Mutations in a minibinder designed against TrmO

The target is the bacterial tRNA (N6-threonylcarbamoyladenosine(37)-N6)-methyltransferase TrmO.

Target sequence: MKPTLDSIGHITTPYQHISDCPNNIQPTDGPMCTIHINPAYNEGIKGLYKGDSILVLYWLNEAQRSCDVYGDDTNHPKGTFALRTPHRPNPIGAAIVEIEGIKTNQIFVRGLDCLNSTPLLDIKPAIYKELPSFSHITIT

Starting binder sequence: SYEALLDELSRLASRYGPTYIAMEFILEDYAERKGKRPEELTADDIIDIFRRQYGGRLEDEVREIVRRLL

In silico complex, binder last:
């Protein structure tokens, strides 16, 4: 069976063109971004609060659907899955950010790195260690 | 009035995506970090907000709004 995805909302950022997007998320000093939840899914955000860390999954519409090897004529070739390149078979963006506030069907976070109007795919708690083990263990 | 300022700023920024609710949250968050009520934000504060949000895009437009309303 072929998997299918439904957008559950979209993300507002100040970036109109790919050249405006930062290379990395900016969770401390980046601009405020808005995660918009389609009203049909608004009950799904119950239990999320300011200060929670979330994993945000989003669809990179402008990316090429490709799988490549980079630097194959160097000492350190890397394939698509060894990189954070947006150009991949399924261009899913992923970011861990802290909730700055919640209003109605809007979650405010800082410093997402995607284009304005990027489709939202999913939100998960970031309570699992999805980064090297010290990044969230060092909390206070 | 603060409502008129918020309305004008929301319209200005709307092509970059924020709703009225989002712009209100942005101003409130900034004011809280400065120890102010949103109604106490100065022209320099509003300019700083837009610099942080939009990297100097909209700078001329926001300066015109604050000159007129503040």
């Amino acid at each position: 069976m072929k998997p299918t995805l439904d957008s559950i909302g979209h993300i507002t950022t100040p970036y109109q063109h790919i050249s405006d997007c930062p290379n990395n998320i900016q969770p401390t000093d980046g601009p405020m971004c808005t995660i918009h939840i389609n009203p049909a899914y608004n009950e799904g955000i119950k239990g999320l609060y300011k200060g929670d860390s979330i994993l945000v999954l989003y669809w990179l519409n402008e990316a090429q659907r490709s799988c490549d090897v980079y630097g194959d004529d160097t000492n350190h070739p890397k394939g698509t899955f060894a990189l954070r390149t947006p150009h991949r078979p399924n261009p899913i963006g992923a970011a861990i950010v802290e909730i700055e506030g919640i209003k109605t069907n809007q979650i405010f976070v800082r410093g997402l790195d995607c284009l304005n109007s990027t489709p939202l795919l999913d939100i998960k708690p970031a309570i699992y260690k999805e980064l090297p083990s010290f990044s969230h263990i060092t909390i206070t | 009035s603060y409502e008129a300022l918020l309305d004008e700023l929301s319209r200005l920024a709307s092509r970059y995506g924020p709703t009225y609710i989002a712009m209100e949250f942005i101003l409130e968050d900034y004011a809280e970090r400065k120890g102010k009520r949103p109604e106490e934000l100065t022209a320099d504060d509003i300019i700083d907000i837009f610099r942080r949000q939009y990297g100097g895009r909209l700078e001329d437009e926001v300066r015109e709004i604050v000159r007129r309303l503040l």

All structures and binding effects here are model predictions, and experiments might show something different.

1. The first mutant is Arg15Ala/Phe25Lys. Arg15, in the binder's first helix, hydrogen-bonds to target Gln16 through a backbone contact, while Phe25, in the second, rests against target Met32, Glu100, Gly101 and Phe108. The takeaway for this pair is that predicted binding deteriorates sharply. No reliable binding pose emerges. Lysine may be a poor substitute for a ring beside methionine and phenylalanine, but the mutations cannot be judged separately.

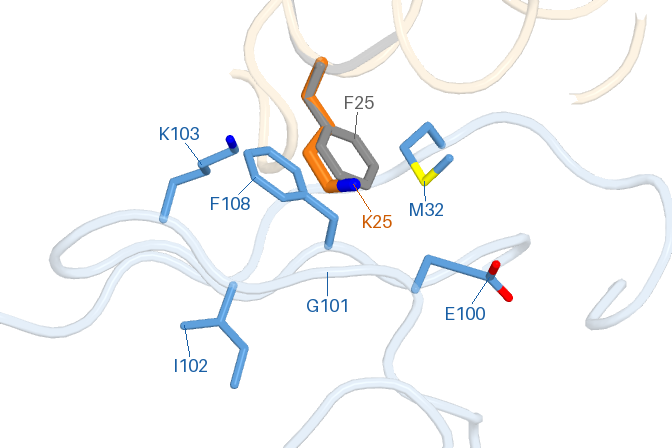
Phe25Lys laid onto the parent's pose near target Met32, Glu100, Gly101 and Phe108, with the old side chain gray, the new one orange and target residues blue. Each close-up shows one of several predicted models, with close polar atoms joined by dashes; the text goes by what most predictions agree on, which may be fewer bonds.

2. Ile21His alters a second-helix residue that leans on target Lys103. Owing to this mutation, the modelled complex weakens. The binder's placement becomes uncertain, perhaps because a flat imidazole ring fits less well here than a compact, branched side chain.

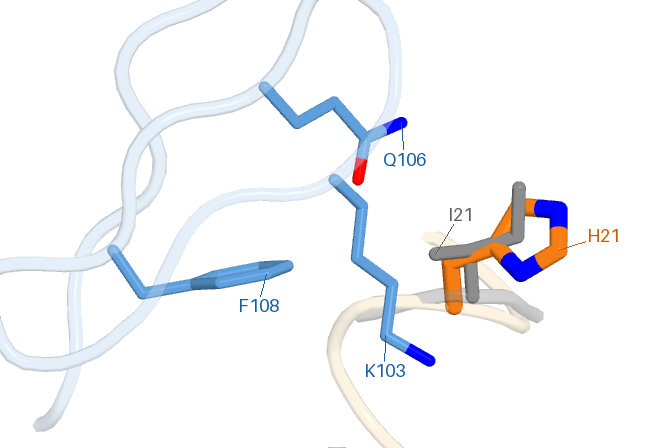
Ile21His with target Lys103, Gln106 and Phe108.

3. Arg15Glu/Phe25Leu reverses the charge of the binder residue bonded to target Gln16 and shrinks the one lying across target Met32 and Phe108. With these mutations, the binder is predicted to grip the target far worse, and it finds no dependable pose. Leucine stays hydrophobic but offers less surface than phenylalanine, although the charge reversal could equally be responsible.

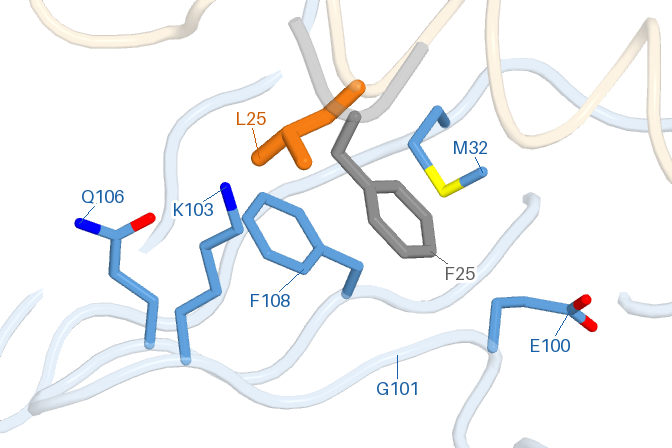
Phe25Leu with target Met32, Glu100, Gly101 and Phe108.

4. Arg52Trp replaces a third-helix residue that only grazes target Pro31. The computed result is a large loss of binding, with no well-defined complex. So faint an original contact does not explain an effect of this size.

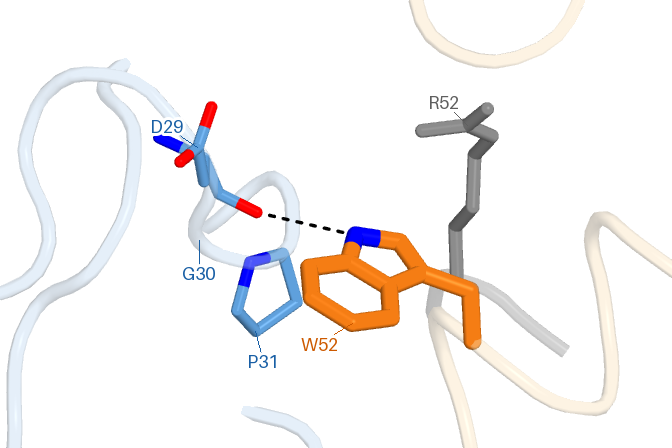
Arg52Trp with target Asp29, Gly30 and Pro31.

5. Gly17Phe adds a side chain in the loop after the binder's first helix, where glycine brushes target Thr12 and Asn116. Owing to the mutation, the predicted complex weakens greatly. Its arrangement is unresolved, and a bulky, nonpolar ring plausibly has neither room nor suitable partners among these polar residues.

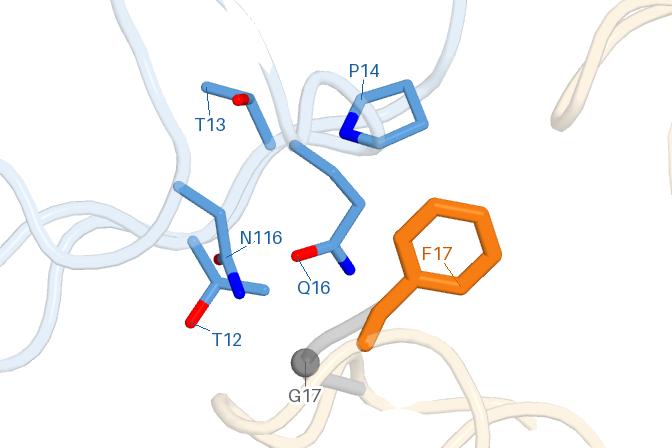
Gly17Phe laid onto the parent's pose near target Thr12, Pro14, Gln16 and Asn116.

6. Thr19Lys changes a residue in the same loop that hydrogen-bonds to target Gln106. With lysine, the binder is expected to hold the target much less well, and it has no convincing pose. Lysine can donate hydrogen bonds, but its amine probably reaches too far to replace threonine's hydroxyl.

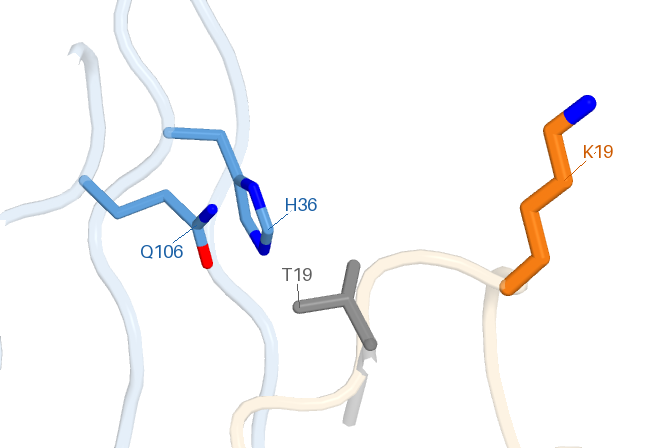
Thr19Lys laid onto the parent's pose near target His36 and Gln106.

7. Thr19Pro puts a rigid ring in place of the same partner of target Gln106. The takeaway is a steep fall in predicted binding, again without a trustworthy pose. Proline cannot donate a hydrogen bond and also constrains the loop. Taken with the lysine mutant, this suggests a need for a short polar side chain.

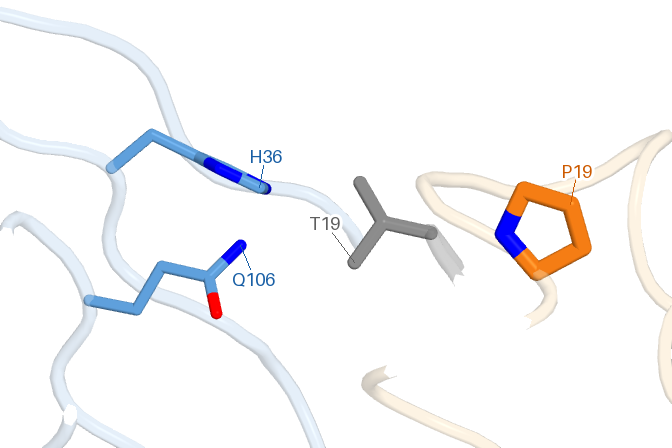
Thr19Pro with target His36 and Gln106.

8. Phe25Arg alters only the binder ring that covers target Met32, Glu100, Gly101 and Phe108. Owing to this one mutation, the modelled complex becomes far weaker and lacks a settled geometry. Any attraction between arginine and Glu100 apparently fails to repay the lost hydrophobic packing.

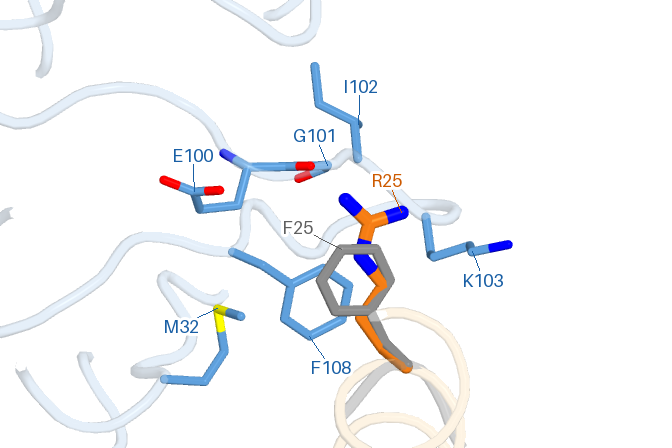
Phe25Arg laid onto the parent's pose near target Met32, Glu100, Gly101 and Phe108.

9. Ile21Thr makes the binder residue against target Lys103 smaller and more polar. With threonine, the binder is predicted to grip the target better, and this mutant becomes the parent. Thr21 keeps the contact with Lys103 and also meets target Gln106. Unlike histidine, it preserves isoleucine's branched shape, and its hydroxyl likely suits these polar neighbours.

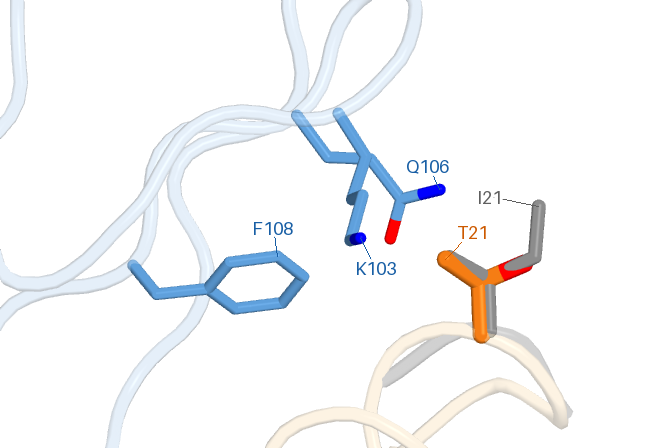
Ile21Thr with target Lys103, Gln106 and Phe108.

10. Tyr16Ala removes a first-helix ring that lies against target Pro14 and Gln16. Here predicted binding deteriorates severely, leaving no credible pose. Aromatic rings stack well on proline, and a methyl group is presumably too small to cover the same surface.

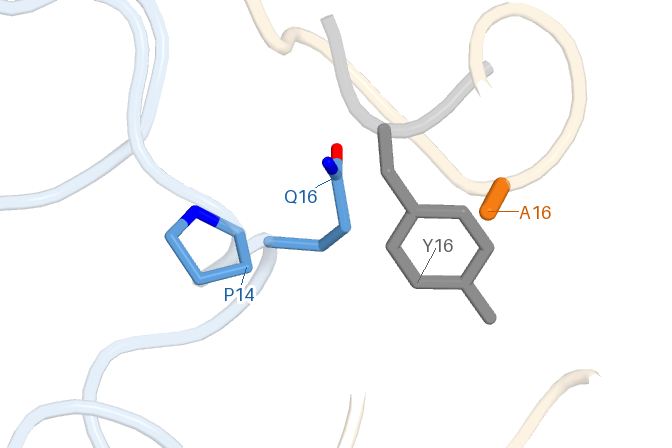
Tyr16Ala laid onto the parent's pose near target Pro14 and Gln16.

11. Glu28Leu replaces a second-helix acid in marginal contact with target Lys103. Owing to this mutation, the computed complex weakens. Leu28 makes no lasting contact with the target, which suggests that even a loosely placed negative charge is useful near the lysine.

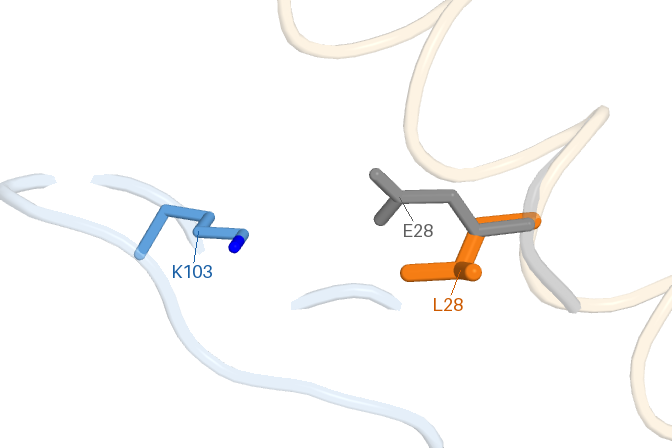
Glu28Leu with target Lys103.

12. Tyr20Arg/Asp29Asn changes two second-helix residues. Tyr20 has no persistent target contact, whereas Asp29 touches target Met32 and forms a salt bridge with Arg110, but lies near the like-charged Glu100. With both mutations, the binder's predicted grip improves, and the pair is carried forward. Asn29 still touches Met32 and hydrogen-bonds to Arg110. Arg20 finds no stable partner, and binder Arg15 loses its bond to target Gln16. Relief of repulsion from Glu100 is a plausible reason for the gain, though neither mutation is tested alone.

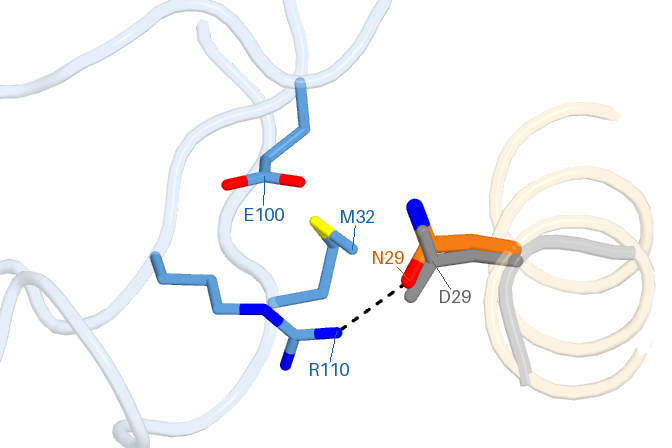
Asp29Asn with target Met32, Glu100 and Arg110.

13. Phe25Tyr/Arg57Gln adds a hydroxyl to the binder ring on target Met32 and Phe108, and neutralises a fourth-helix arginine that now forms a salt bridge with target Asp20. The takeaway is that modelled binding deteriorates greatly. No pose is well supported. The hydroxyl may be hard to accommodate, the salt bridge may be missed, or both.

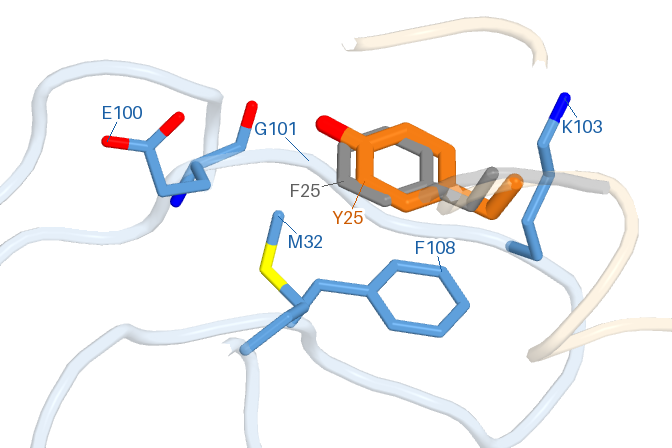
Phe25Tyr with target Met32, Glu100, Gly101 and Phe108.

14. Asn29Asp/Gly55Leu restores the acid at the binder position contacting target Met32 and Arg110, and enlarges a loop glycine with no regular target contact. Owing to the pair, the predicted complex weakens substantially. Asp29 regains both the Arg110 salt bridge and its unfavourable closeness to Glu100. Leu55 settles against target Tyr15, and binder Tyr16 gains a backbone hydrogen bond to target Asn116. Renewed repulsion or strain in the loop could outweigh these added contacts.

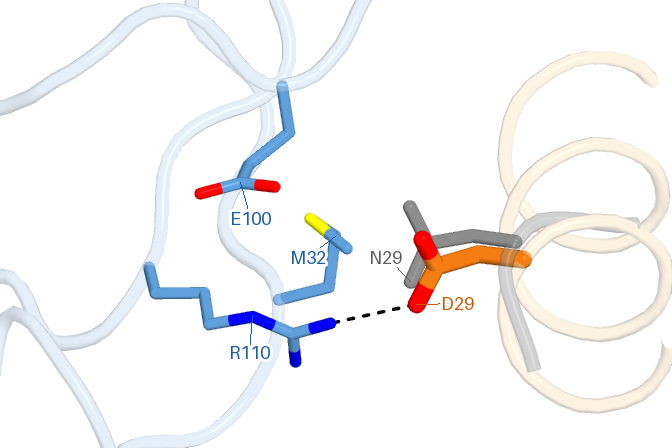
Asn29Asp with target Met32, Glu100 and Arg110.

15. In Ala22Ile/Gln53Asp, the first mutation enlarges a second-helix residue that skims target Thr34, Gln106 and Phe108. The second replaces a third-helix glutamine that rests on target Pro31 and Met32 and hydrogen-bonds to the Met32 backbone. With these, the binder is expected to grip far worse, and its position is undetermined. Isoleucine may crowd the interface, or the shorter aspartate, which lacks an amide donor, may lose the backbone bond.

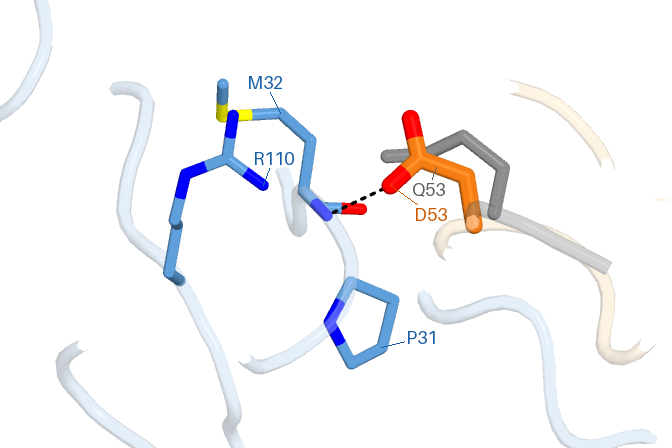
Gln53Asp with target Pro31, Met32 and Arg110.

16. Gly17Asp places a small acid at the binder loop position that lightly touches target Thr12 and Asn116. The takeaway is that predicted binding improves greatly, and the mutation is kept. Asp17 lies against Thr12 and hydrogen-bonds to it and to target His36. Binder Arg15 and Tyr16 gain backbone hydrogen bonds to target Gln16 and Asn116 respectively, while binder Thr21 gives up its Lys103 contact and hydrogen-bonds to target Gln106. A short hydrogen-bond acceptor seems to suit this polar site as phenylalanine does not, and may help seat the whole loop.

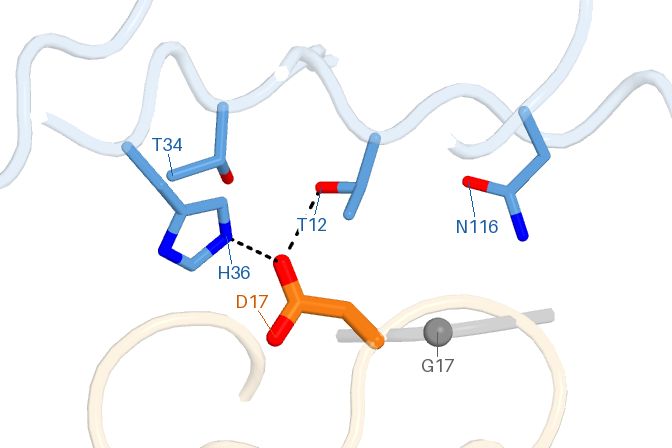
Gly17Asp with target Thr12, Thr34, His36 and Asn116.

This last mutant is the best design overall. It carries Gly17Asp, Tyr20Arg, Ile21Thr and Asp29Asn, and is predicted to bind far better than the starting design, with a confidently modelled interface.

Final binder sequence: SYEALLDELSRLASRYDPTRTAMEFILENYAERKGKRPEELTADDIIDIFRRQYGGRLEDEVREIVRRLL

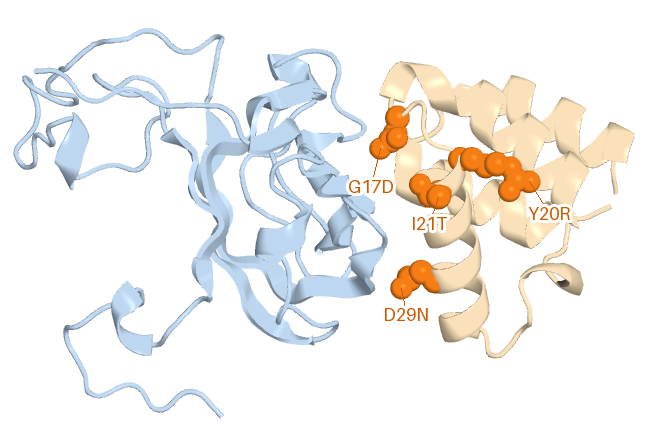
The final complex, with the target pale blue, the binder pale orange and side chains that differ from the start as orange spheres.

Against TrmO, the predictions favor two aromatic anchors on the binder: Tyr16 on target Pro14 and Gln16, and Phe25 on the patch around target Met32 and Phe108. Between them, they favor short polar side chains, with Asp17 bonding to target Thr12 and His36, and Thr19 and Thr21 to target Gln106. A neutral amide appears preferable at binder position 29, between target Glu100 and Arg110, although that evidence comes from double mutants.

The final model also places binder Ile26 and Gln53 on target Met32 and binder Tyr54 on target Pro14, with binder Arg15 making backbone hydrogen bonds to target Gln16 and Asn116. Salt bridges join binder Glu28, Glu32 and Arg57 to target Lys103, Lys50 and Asp20 respectively. Of these supporting residues, only Glu28 is tested alone, and it is favored over leucine.

The predictions argue against bulky rings at binder positions 17, 21 and 52, lysine or proline at 19, trimming the ring at 16, and a positive charge in place of the ring at 25.